User: The target is the Fe-S metabolism associated domain-containing protein from Dysgonomonas.

Target sequence: MTLQEKQTEFIELFNSLESWTDRFQFLIDIGSGLDGLPEVMKCTLTQITSCNSRTFFYPSVFDGIVHIRGWSNSAIMSGLIAMLQMIFNGCQVDEIWEAKILNTIDFHLRTDLINNLTEQRKSGLLEMINRVIRL

Starting minibinder: MKEAKKEYEKIAKQYLEEIKKNPNVDFEKIKKKLEELKKELGVSKSLFLAVVLILKNALYEAKEMEELAKR

Predicted complex (target, then binder):
Amino acid sequence: MTLQEKQTEFIELFNSLESWTDRFQFLIDIGSGLDGLPEVMKCTLTQITSCNSRTFFYPSVFDGIVHIRGWSNSAIMSGLIAMLQMIFNGCQVDEIWEAKILNTIDFHLRTDLINNLTEQRKSGLLEMINRVIRL
Amino acid sequence: MKEAKKEYEKIAKQYLEEIKKNPNVDFEKIKKKLEELKKELGVSKSLFLAVVLILKNALYEAKEMEELAKR
């Protein structure tokens, strides 16, 4: 699946949930299966500094393919990391560069996450998205 | 409710292990069975969708690993 197809799939699934209680529970559920970072990778370089939780986020590119790892002590932030993995992992990095130029990475707006997260979680999400689009 | 959620998660984990062993599964058949099980056990739509997305992502990852091994 392409980046845009994965983004659309997530938006449609997420928006099919009627309430924000259900939407946050969905994030908690997908975040519960998150593979963590090795302890050595929980460091200043991977830390998301704009949120209050202990959150570490490591997007990388291997052989032109995007790979995201992360860990958080927050259930909601873990869900946001898992969401980013499901949208971006396995994409060609060129797809991300094209989407940045065309301004088509907008799942956080189309799901209305931007307006329904605490200020710290919103800042953390935007910081994580920024790290992905700057690969 | 708790018993139903645990049973649903157990069956989902069985499908996850199956997908990891064989990425050539019929995912639509698995999704349909999970939807039927959701109705039978009365689990939430949010849990059903989370399980479906986790399994679909695992399927894509298994197929990606298979393609990478060919290179």
């Amino acid at each position: 699946m392409t980046l845009q197809e994965k983004q659309t799939e997530f938006i449609e699934l997420f928006n099919s949930l009627e309430s924000w209680t259900d939407r946050f529970q969905f994030l908690i559920d997908i975040g519960s299966g998150l593979d963590g970072l090795p302890e050595v990778m929980k460091c200043t370089l991977t830390q998301i500094t704009s949120c209050n939780s202990r959150t570490f986020f490591y997007p990388s590119v291997f052989d032109g393919i995007v790979h995201i790892r992360g860990w958080s002590n927050s259930a909601i932030m873990s869900g946001l990391i898992a969401m980013l993995q499901m949208i971006f992992n396995g994409c060609q990095v060129d797809e991300i560069w094209e989407a940045k130029i065309l301004n088509t990475i907008d799942f956080h707006l189309r799901t209305d996450l931007i307006n329904n997260l605490t200020e710290q979680r919103k800042s953390g999400l935007l910081e994580m998205i920024n790290r992905v689009i700057r690969l | 409710m708790k018993e139903a959620k645990k049973e649903y998660e157990k069956i989902a984990k069985q499908y996850l292990e199956e997908i990891k062993k064989n990425p050539n599964v019929d995912f639509e058949k698995i999704k349909k069975k999970l939807e039927e099980l959701k109705k039978e056990l009365g689990v939430s739509k949010s849990l059903f969708l989370a399980v479906v997305l986790i399994l679909k992502n695992a399927l894509y990852e298994a197929k990606e690993m298979e393609e990478l091994a060919k290179r």

Model: Every structure and change in binding described here is a prediction, not a measurement.

User: Could tyrosine in place of the binder's Ser46 weaken the interaction with the target?

Model: Yes, it likely weakens it greatly. Ser46, on helix 3, sits against the target's Leu17, Asp22 and Phe26. With tyrosine, the binder has no reliable placement, so the cause is unclear. The starting design remains the baseline.

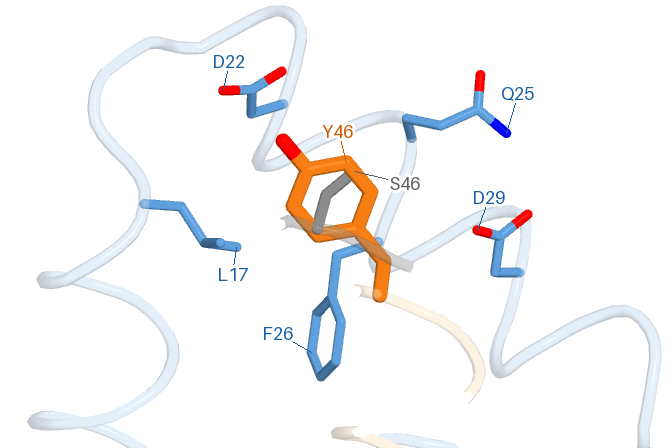
Tyrosine (orange) in place of Ser46 (gray), with target residues including Leu17, Asp22 and Phe26 in blue. Each close-up shows one of several predicted models, with close polar atoms joined by dashes; the description keeps to bonds found in a majority of the models.

User: Good or bad for binding: arginine in place of Ser46?

Model: Very bad on this baseline, the prediction says. The bound arrangement becomes uncertain, leaving no dependable arginine contacts to compare with serine's. Ser46 stays.

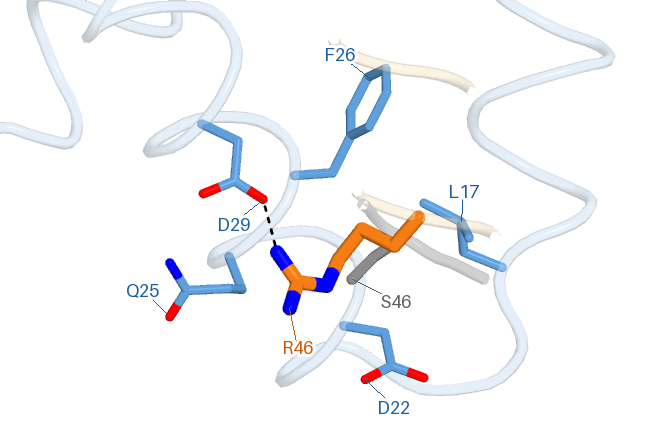
Arginine in place of Ser46, with the target's Asp22, Phe26 and Asp29.

User: Should I prioritize phenylalanine in place of Lys45 when choosing which binders to make?

Model: No, deprioritize it; predicted binding falls sharply. Lys45, on helix 3, touches the target's Ser16 and Leu17 and hydrogen-bonds to the Ser16 backbone. A phenyl ring cannot make that bond, which may matter, but the variant gives no trustworthy complex to inspect.

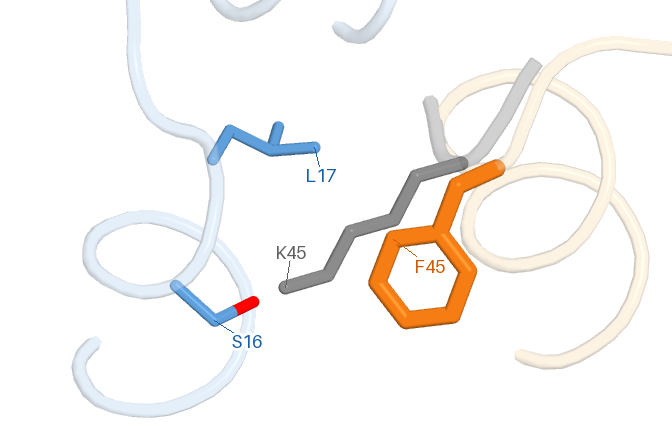
Phenylalanine in place of Lys45, with the target's Ser16 and Leu17.

User: With phenylalanine in place of Glu64, does the binder hold onto the target any differently?

Model: Yes, it is predicted to hold on far better. Glu64, late in helix 3, has no lasting target contact, whereas phenylalanine lies against the target's Phe62 and His67. Covering these strand residues with an aromatic ring plausibly adds an anchor. Elsewhere, Lys45 gains a hydrogen bond to target Ser16, while Ser46 loses touch with target Asp22 and Phe26. This variant becomes the baseline.

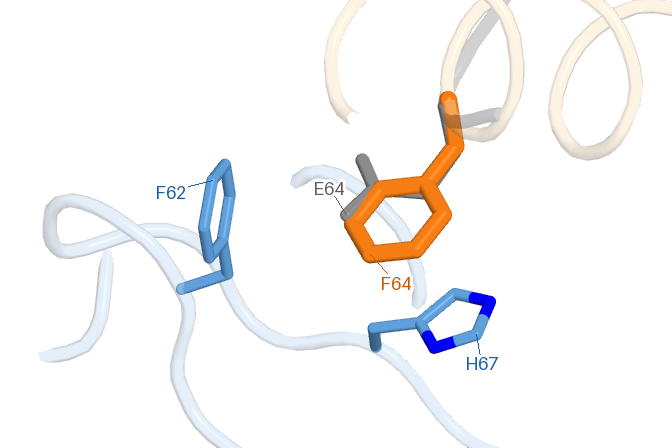
Phenylalanine in place of Glu64, with the old binder overlaid on the new pose beside the target's Phe62 and His67.

User: On this baseline, should arginine in place of Ser46 go into the affinity-maturation round?

Model: Yes; it is now predicted to boost binding. Serine touches only the target's Leu17, while arginine also reaches Gln25 and Phe26 and forms salt bridges with Asp22 and Asp29. Perhaps Phe64 steadies the complex enough for a previously harmful substitution to help. Arg46 joins the baseline.

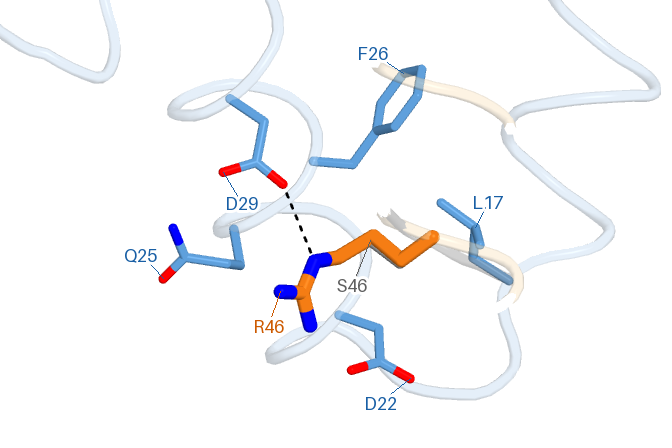
Arginine in place of Ser46, with the target's Leu17, Asp22, Gln25, Phe26 and Asp29.

User: Could phenylalanine in place of Ala50 weaken the interaction?

Model: Yes, a large loss is expected. Ala50, on helix 3, fits against the target's Phe26 and Asp29. With phenylalanine, no convincing bound structure emerges, possibly because the ring has too little room. Ala50 stays.

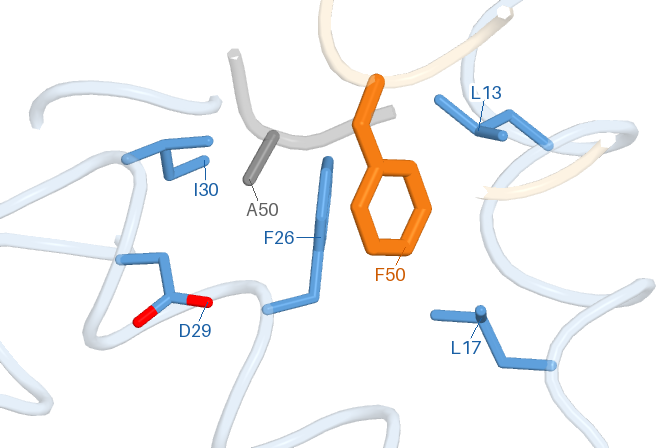
Phenylalanine in place of Ala50, with the target's Phe26, Asp29 and Ile30.

User: Good or bad for binding: leucine in place of Asn57?

Model: Neither, as modelled. Asn57, midway along helix 3, hydrogen-bonds to the target's Gln85. Leucine gives up that bond and nestles against target Ala82, Gln85 and Met86, so nonpolar contact may offset the loss. The baseline keeps asparagine.

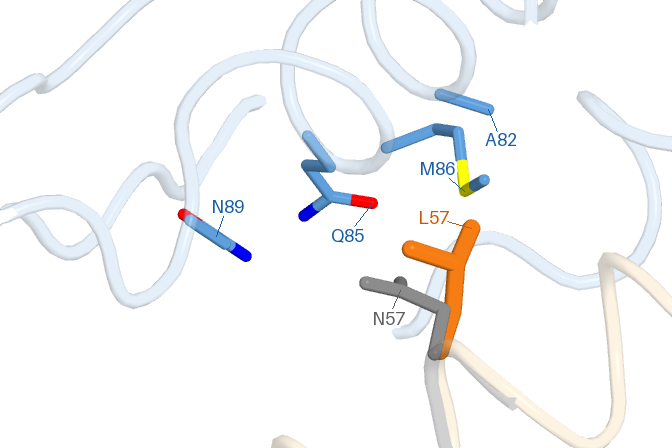
Leucine in place of Asn57, with the target's Ala82, Gln85 and Met86.

User: Should I prioritize isoleucine in place of Arg71?

Model: No, leave it out; predicted binding falls. Arg71, the binder's last residue, touches the target's Phe62 and forms a salt bridge with Asp63. Isoleucine keeps only the Phe62 contact, suggesting that the charge pair contributes.

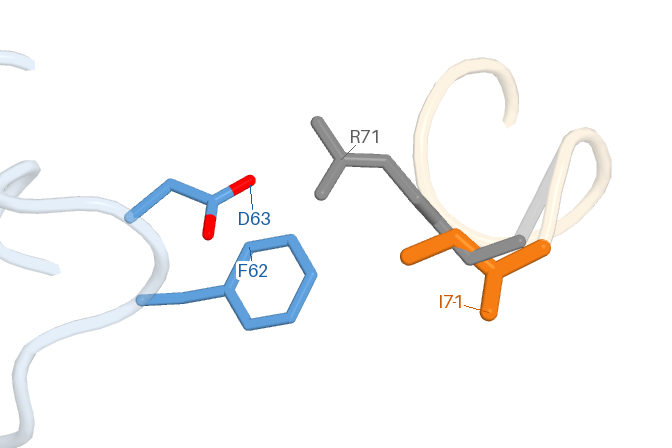
Isoleucine in place of Arg71, with the target's Phe62 and Asp63.

User: If we put aspartate in place of Glu61, does the binder hold on any differently?

Model: Yes, it should hold on better, by the prediction. Both versions of this helix 3 residue hydrogen-bond to the target's His67, and aspartate sits near the like-charged target Asp35, so local contacts don't explain the gain. The shorter side chain may let the helix settle differently: Asn57 gains a hydrogen bond to the backbone of target Ala82, and Leu53 trades target Leu13 for Ile30. Asp61 is carried forward.

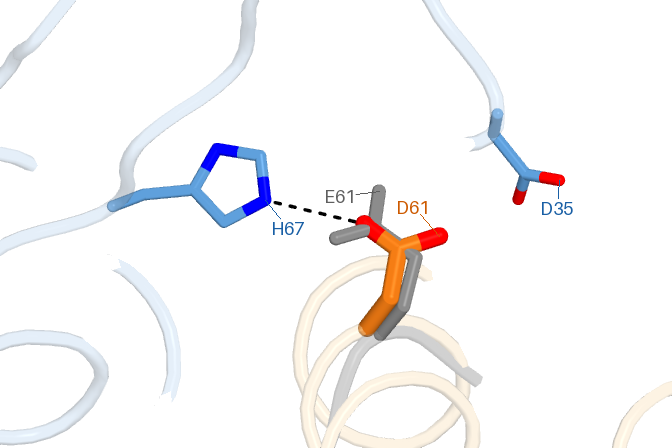
Aspartate in place of Glu61, with the target's Asp35 and His67.

User: Should lysine in place of Leu68 go into the affinity-maturation round?

Model: No; it is predicted to undermine binding here. Either residue, near the end of helix 3, touches the target's Phe62. The difference may lie far away, where Lys45 loses its packing and backbone hydrogen bond with target Ser16. Leu68 stays.

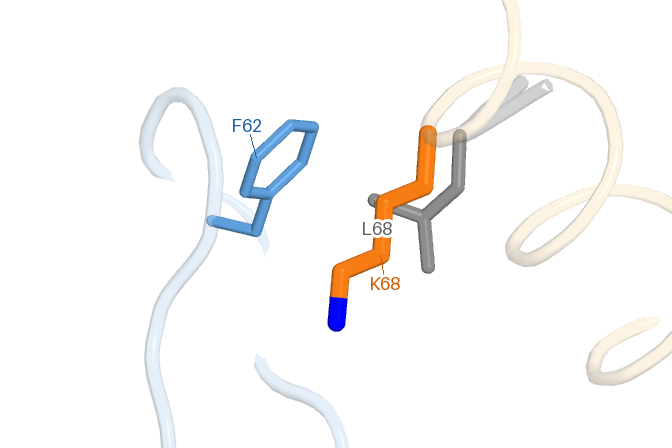
Lysine in place of Leu68, with the target's Phe62.

User: Could valine in place of Leu53 weaken the interaction?

Model: Unlikely; it is expected to strengthen it. Leu53, on helix 3, meets the target's hydrophobic Phe10, Phe26, Ile30 and Met86. Valine keeps all but Phe10 and adds nothing new. A smaller nonpolar side chain may fit more comfortably, though the contacts alone don't establish that. Val53 enters the baseline.

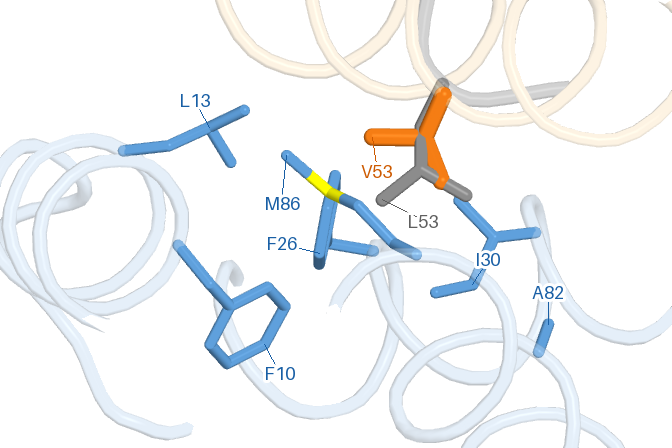
Valine in place of Leu53, with the target's Phe10, Phe26, Ile30 and Met86.

User: Good or bad for binding: arginine in place of Glu67?

Model: Neither good nor bad, as computed. Glu67, late in helix 3, has no consistent partner. Arginine reaches the target's Phe62 and Ile65 but makes no salt bridge, and the extra contact apparently adds little. The baseline is unchanged.

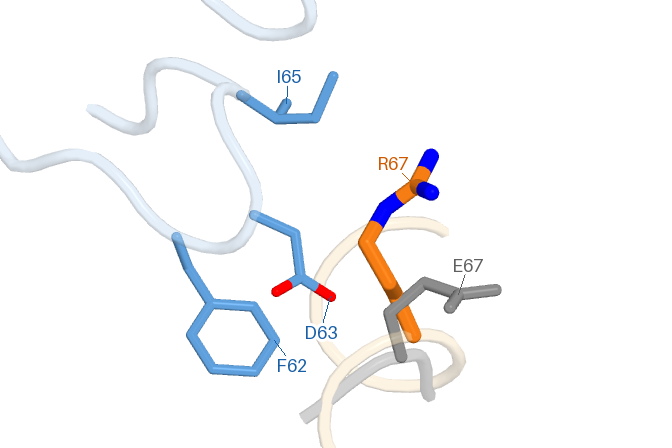
Arginine in place of Glu67, with the target's Phe62, Asp63 and Ile65.

User: Now that Val53 is present, should I prioritize lysine in place of Leu68?

Model: No particular reason to; predicted binding is about the same. Both residues again touch the target's Phe62, but this time Lys45 keeps its contacts, which may be why the penalty disappears. The baseline retains leucine.

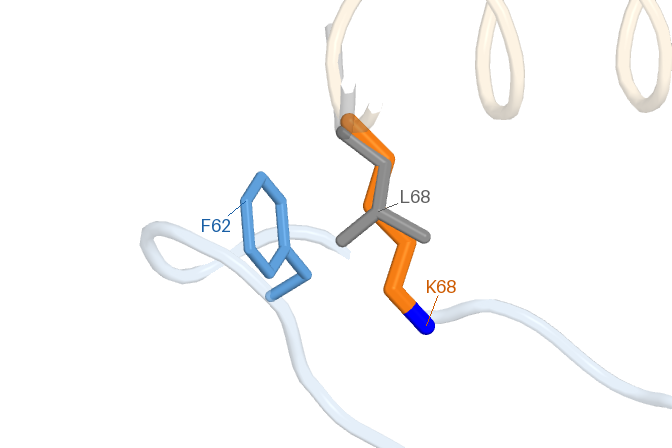
Lysine in place of Leu68, beside the target's Phe62.

User: With serine in place of Ala50, does the binder hold on any differently?

Model: Not really; the modelled hold is much as before. Serine stays against the target's Asp29 and adds a hydrogen bond to it, but loses alanine's contact with target Phe26. This looks like an even trade between small side chains, and Ala50 remains.

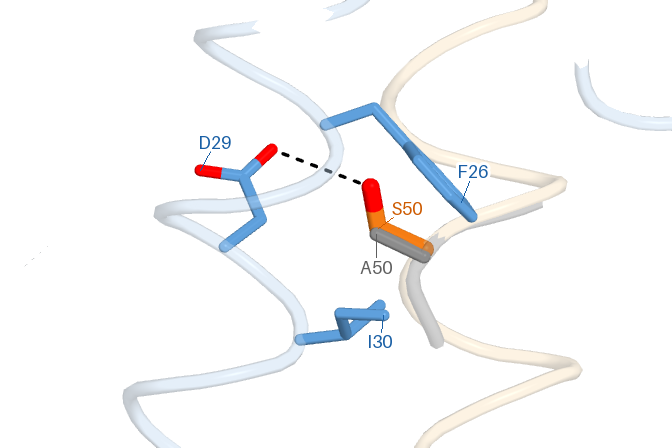
Serine in place of Ala50, with the target's Phe26, Asp29 and Ile30.

User: Should phenylalanine in place of Tyr8 go into the affinity-maturation round?

Model: Optional; predicted binding seems unaffected. Neither residue at this helix 1 position makes sustained contact with the target, so removing the hydroxyl probably matters little to the interface. Tyr8 stays.

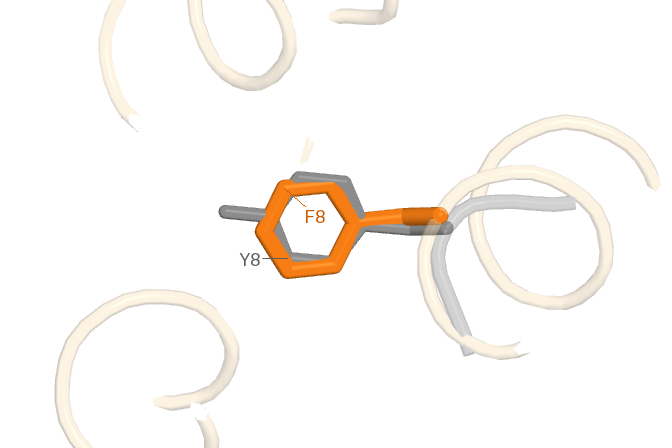
Phenylalanine in place of Tyr8, with no target residue near enough to show.

User: Could alanine in place of Arg46 weaken the interaction?

Model: Unlikely; it is predicted to stay similar. Alanine gives up the salt bridges to the target's Asp22 and Asp29 and only grazes Leu17, Asp22 and Phe26. The contacts don't explain this tolerance, though with Asp61 and Val53 present the binder may depend less on this position. The baseline keeps arginine.

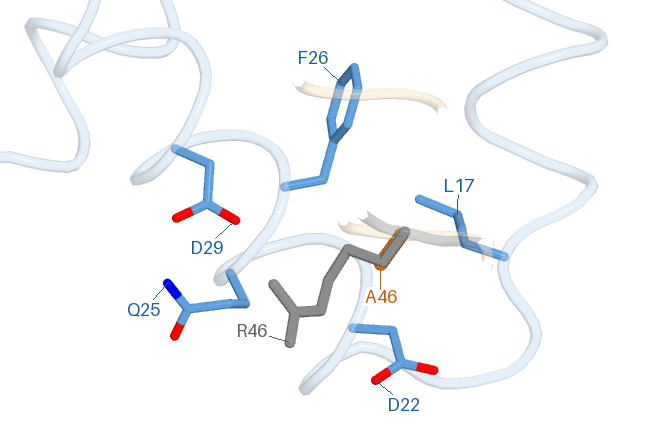
Alanine in place of Arg46, with the target's Leu17, Asp22, Phe26 and Asp29.

User: Good or bad for binding: leucine in place of Asp61?

Model: Neither, by the prediction. Leucine rests against the target's Asp35 without charge repulsion but cannot hydrogen-bond to target His67. The binder's Tyr60 bonds to His67 instead, while Asn57 loses its bond to target Gln85. These changes may cancel, and Asp61 stays.

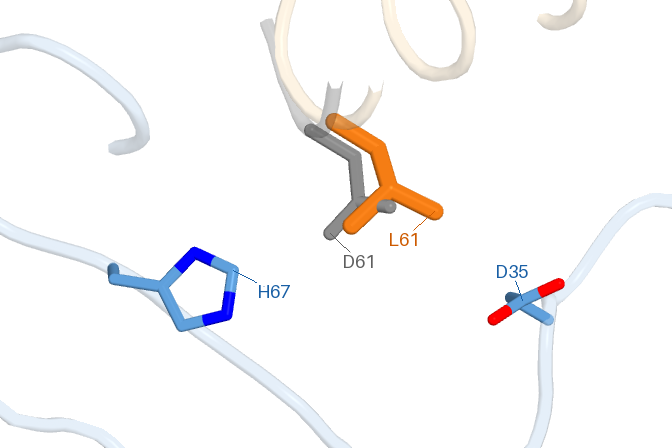
Leucine in place of Asp61, with the target's Asp35 and His67.

User: Should I prioritize leucine in place of Arg46?

Model: No particular reason to; computed binding is essentially unchanged. Leucine still touches the target's Asp22, Gln25 and Phe26 without arginine's salt bridges, again suggesting that this baseline can do without them. Arg46 is retained.

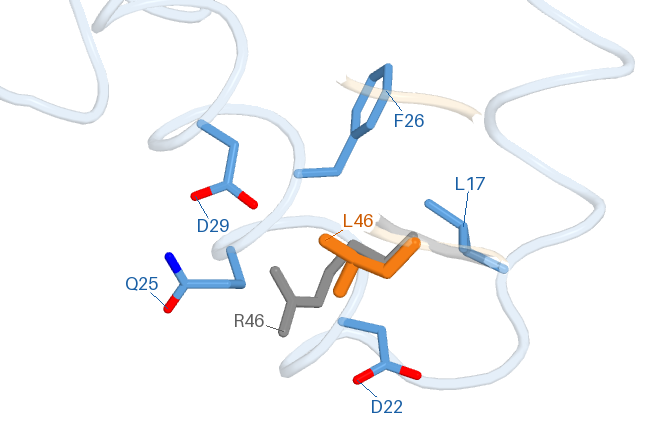
Leucine in place of Arg46, with the target's Asp22, Gln25 and Phe26.

User: Which design comes out best overall?

Model: The one with arginine in place of Ser46, valine in place of Leu53, aspartate in place of Glu61 and phenylalanine in place of Glu64. It is predicted to bind far better than the start, with a confidently modelled interface.

Final sequence: MKEAKKEYEKIAKQYLEEIKKNPNVDFEKIKKKLEELKKELGVSKRLFLAVVVILKNALYDAKFMEELAKR

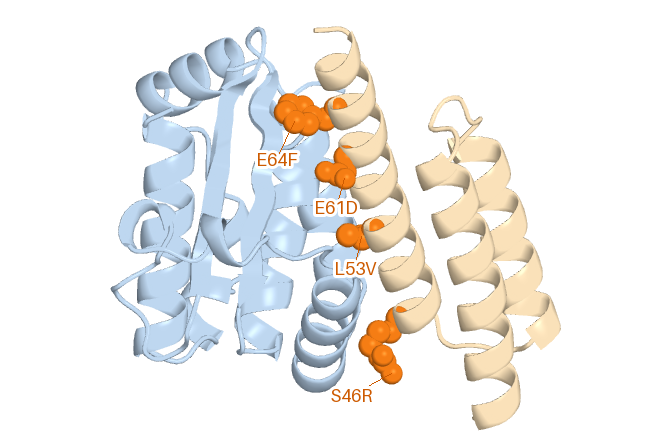
The final complex, with the target pale blue, the binder pale orange and the substituted side chains as orange spheres.

User: What does this target want from a binder?

Model: The predictions favor a long helix that spans two patches. At one, an aromatic residue at binder position 64 meets the target's Phe62 and His67, giving the largest predicted gain, while Arg71 pairs with target Asp63. At the other, the binder's Leu49, Val53 and Ile54 cover the hydrophobic surface around target Phe26, Ile30 and Met86, with valine preferred to leucine at 53 and a small residue, alanine or serine, at 50.

They also favor keeping Lys45 hydrogen-bonded to target Ser16. Arg46 and Asp61 help when introduced, but the final design tolerates alanine or leucine at 46 and leucine at 61. The substitutions to avoid, each predicted to hurt on the baseline where it appears, are phenylalanine at 45 or 50, tyrosine at 46 and isoleucine at 71. Arginine at 46 and lysine at 68 fare differently on different baselines, so judge each substitution in the design that will carry it.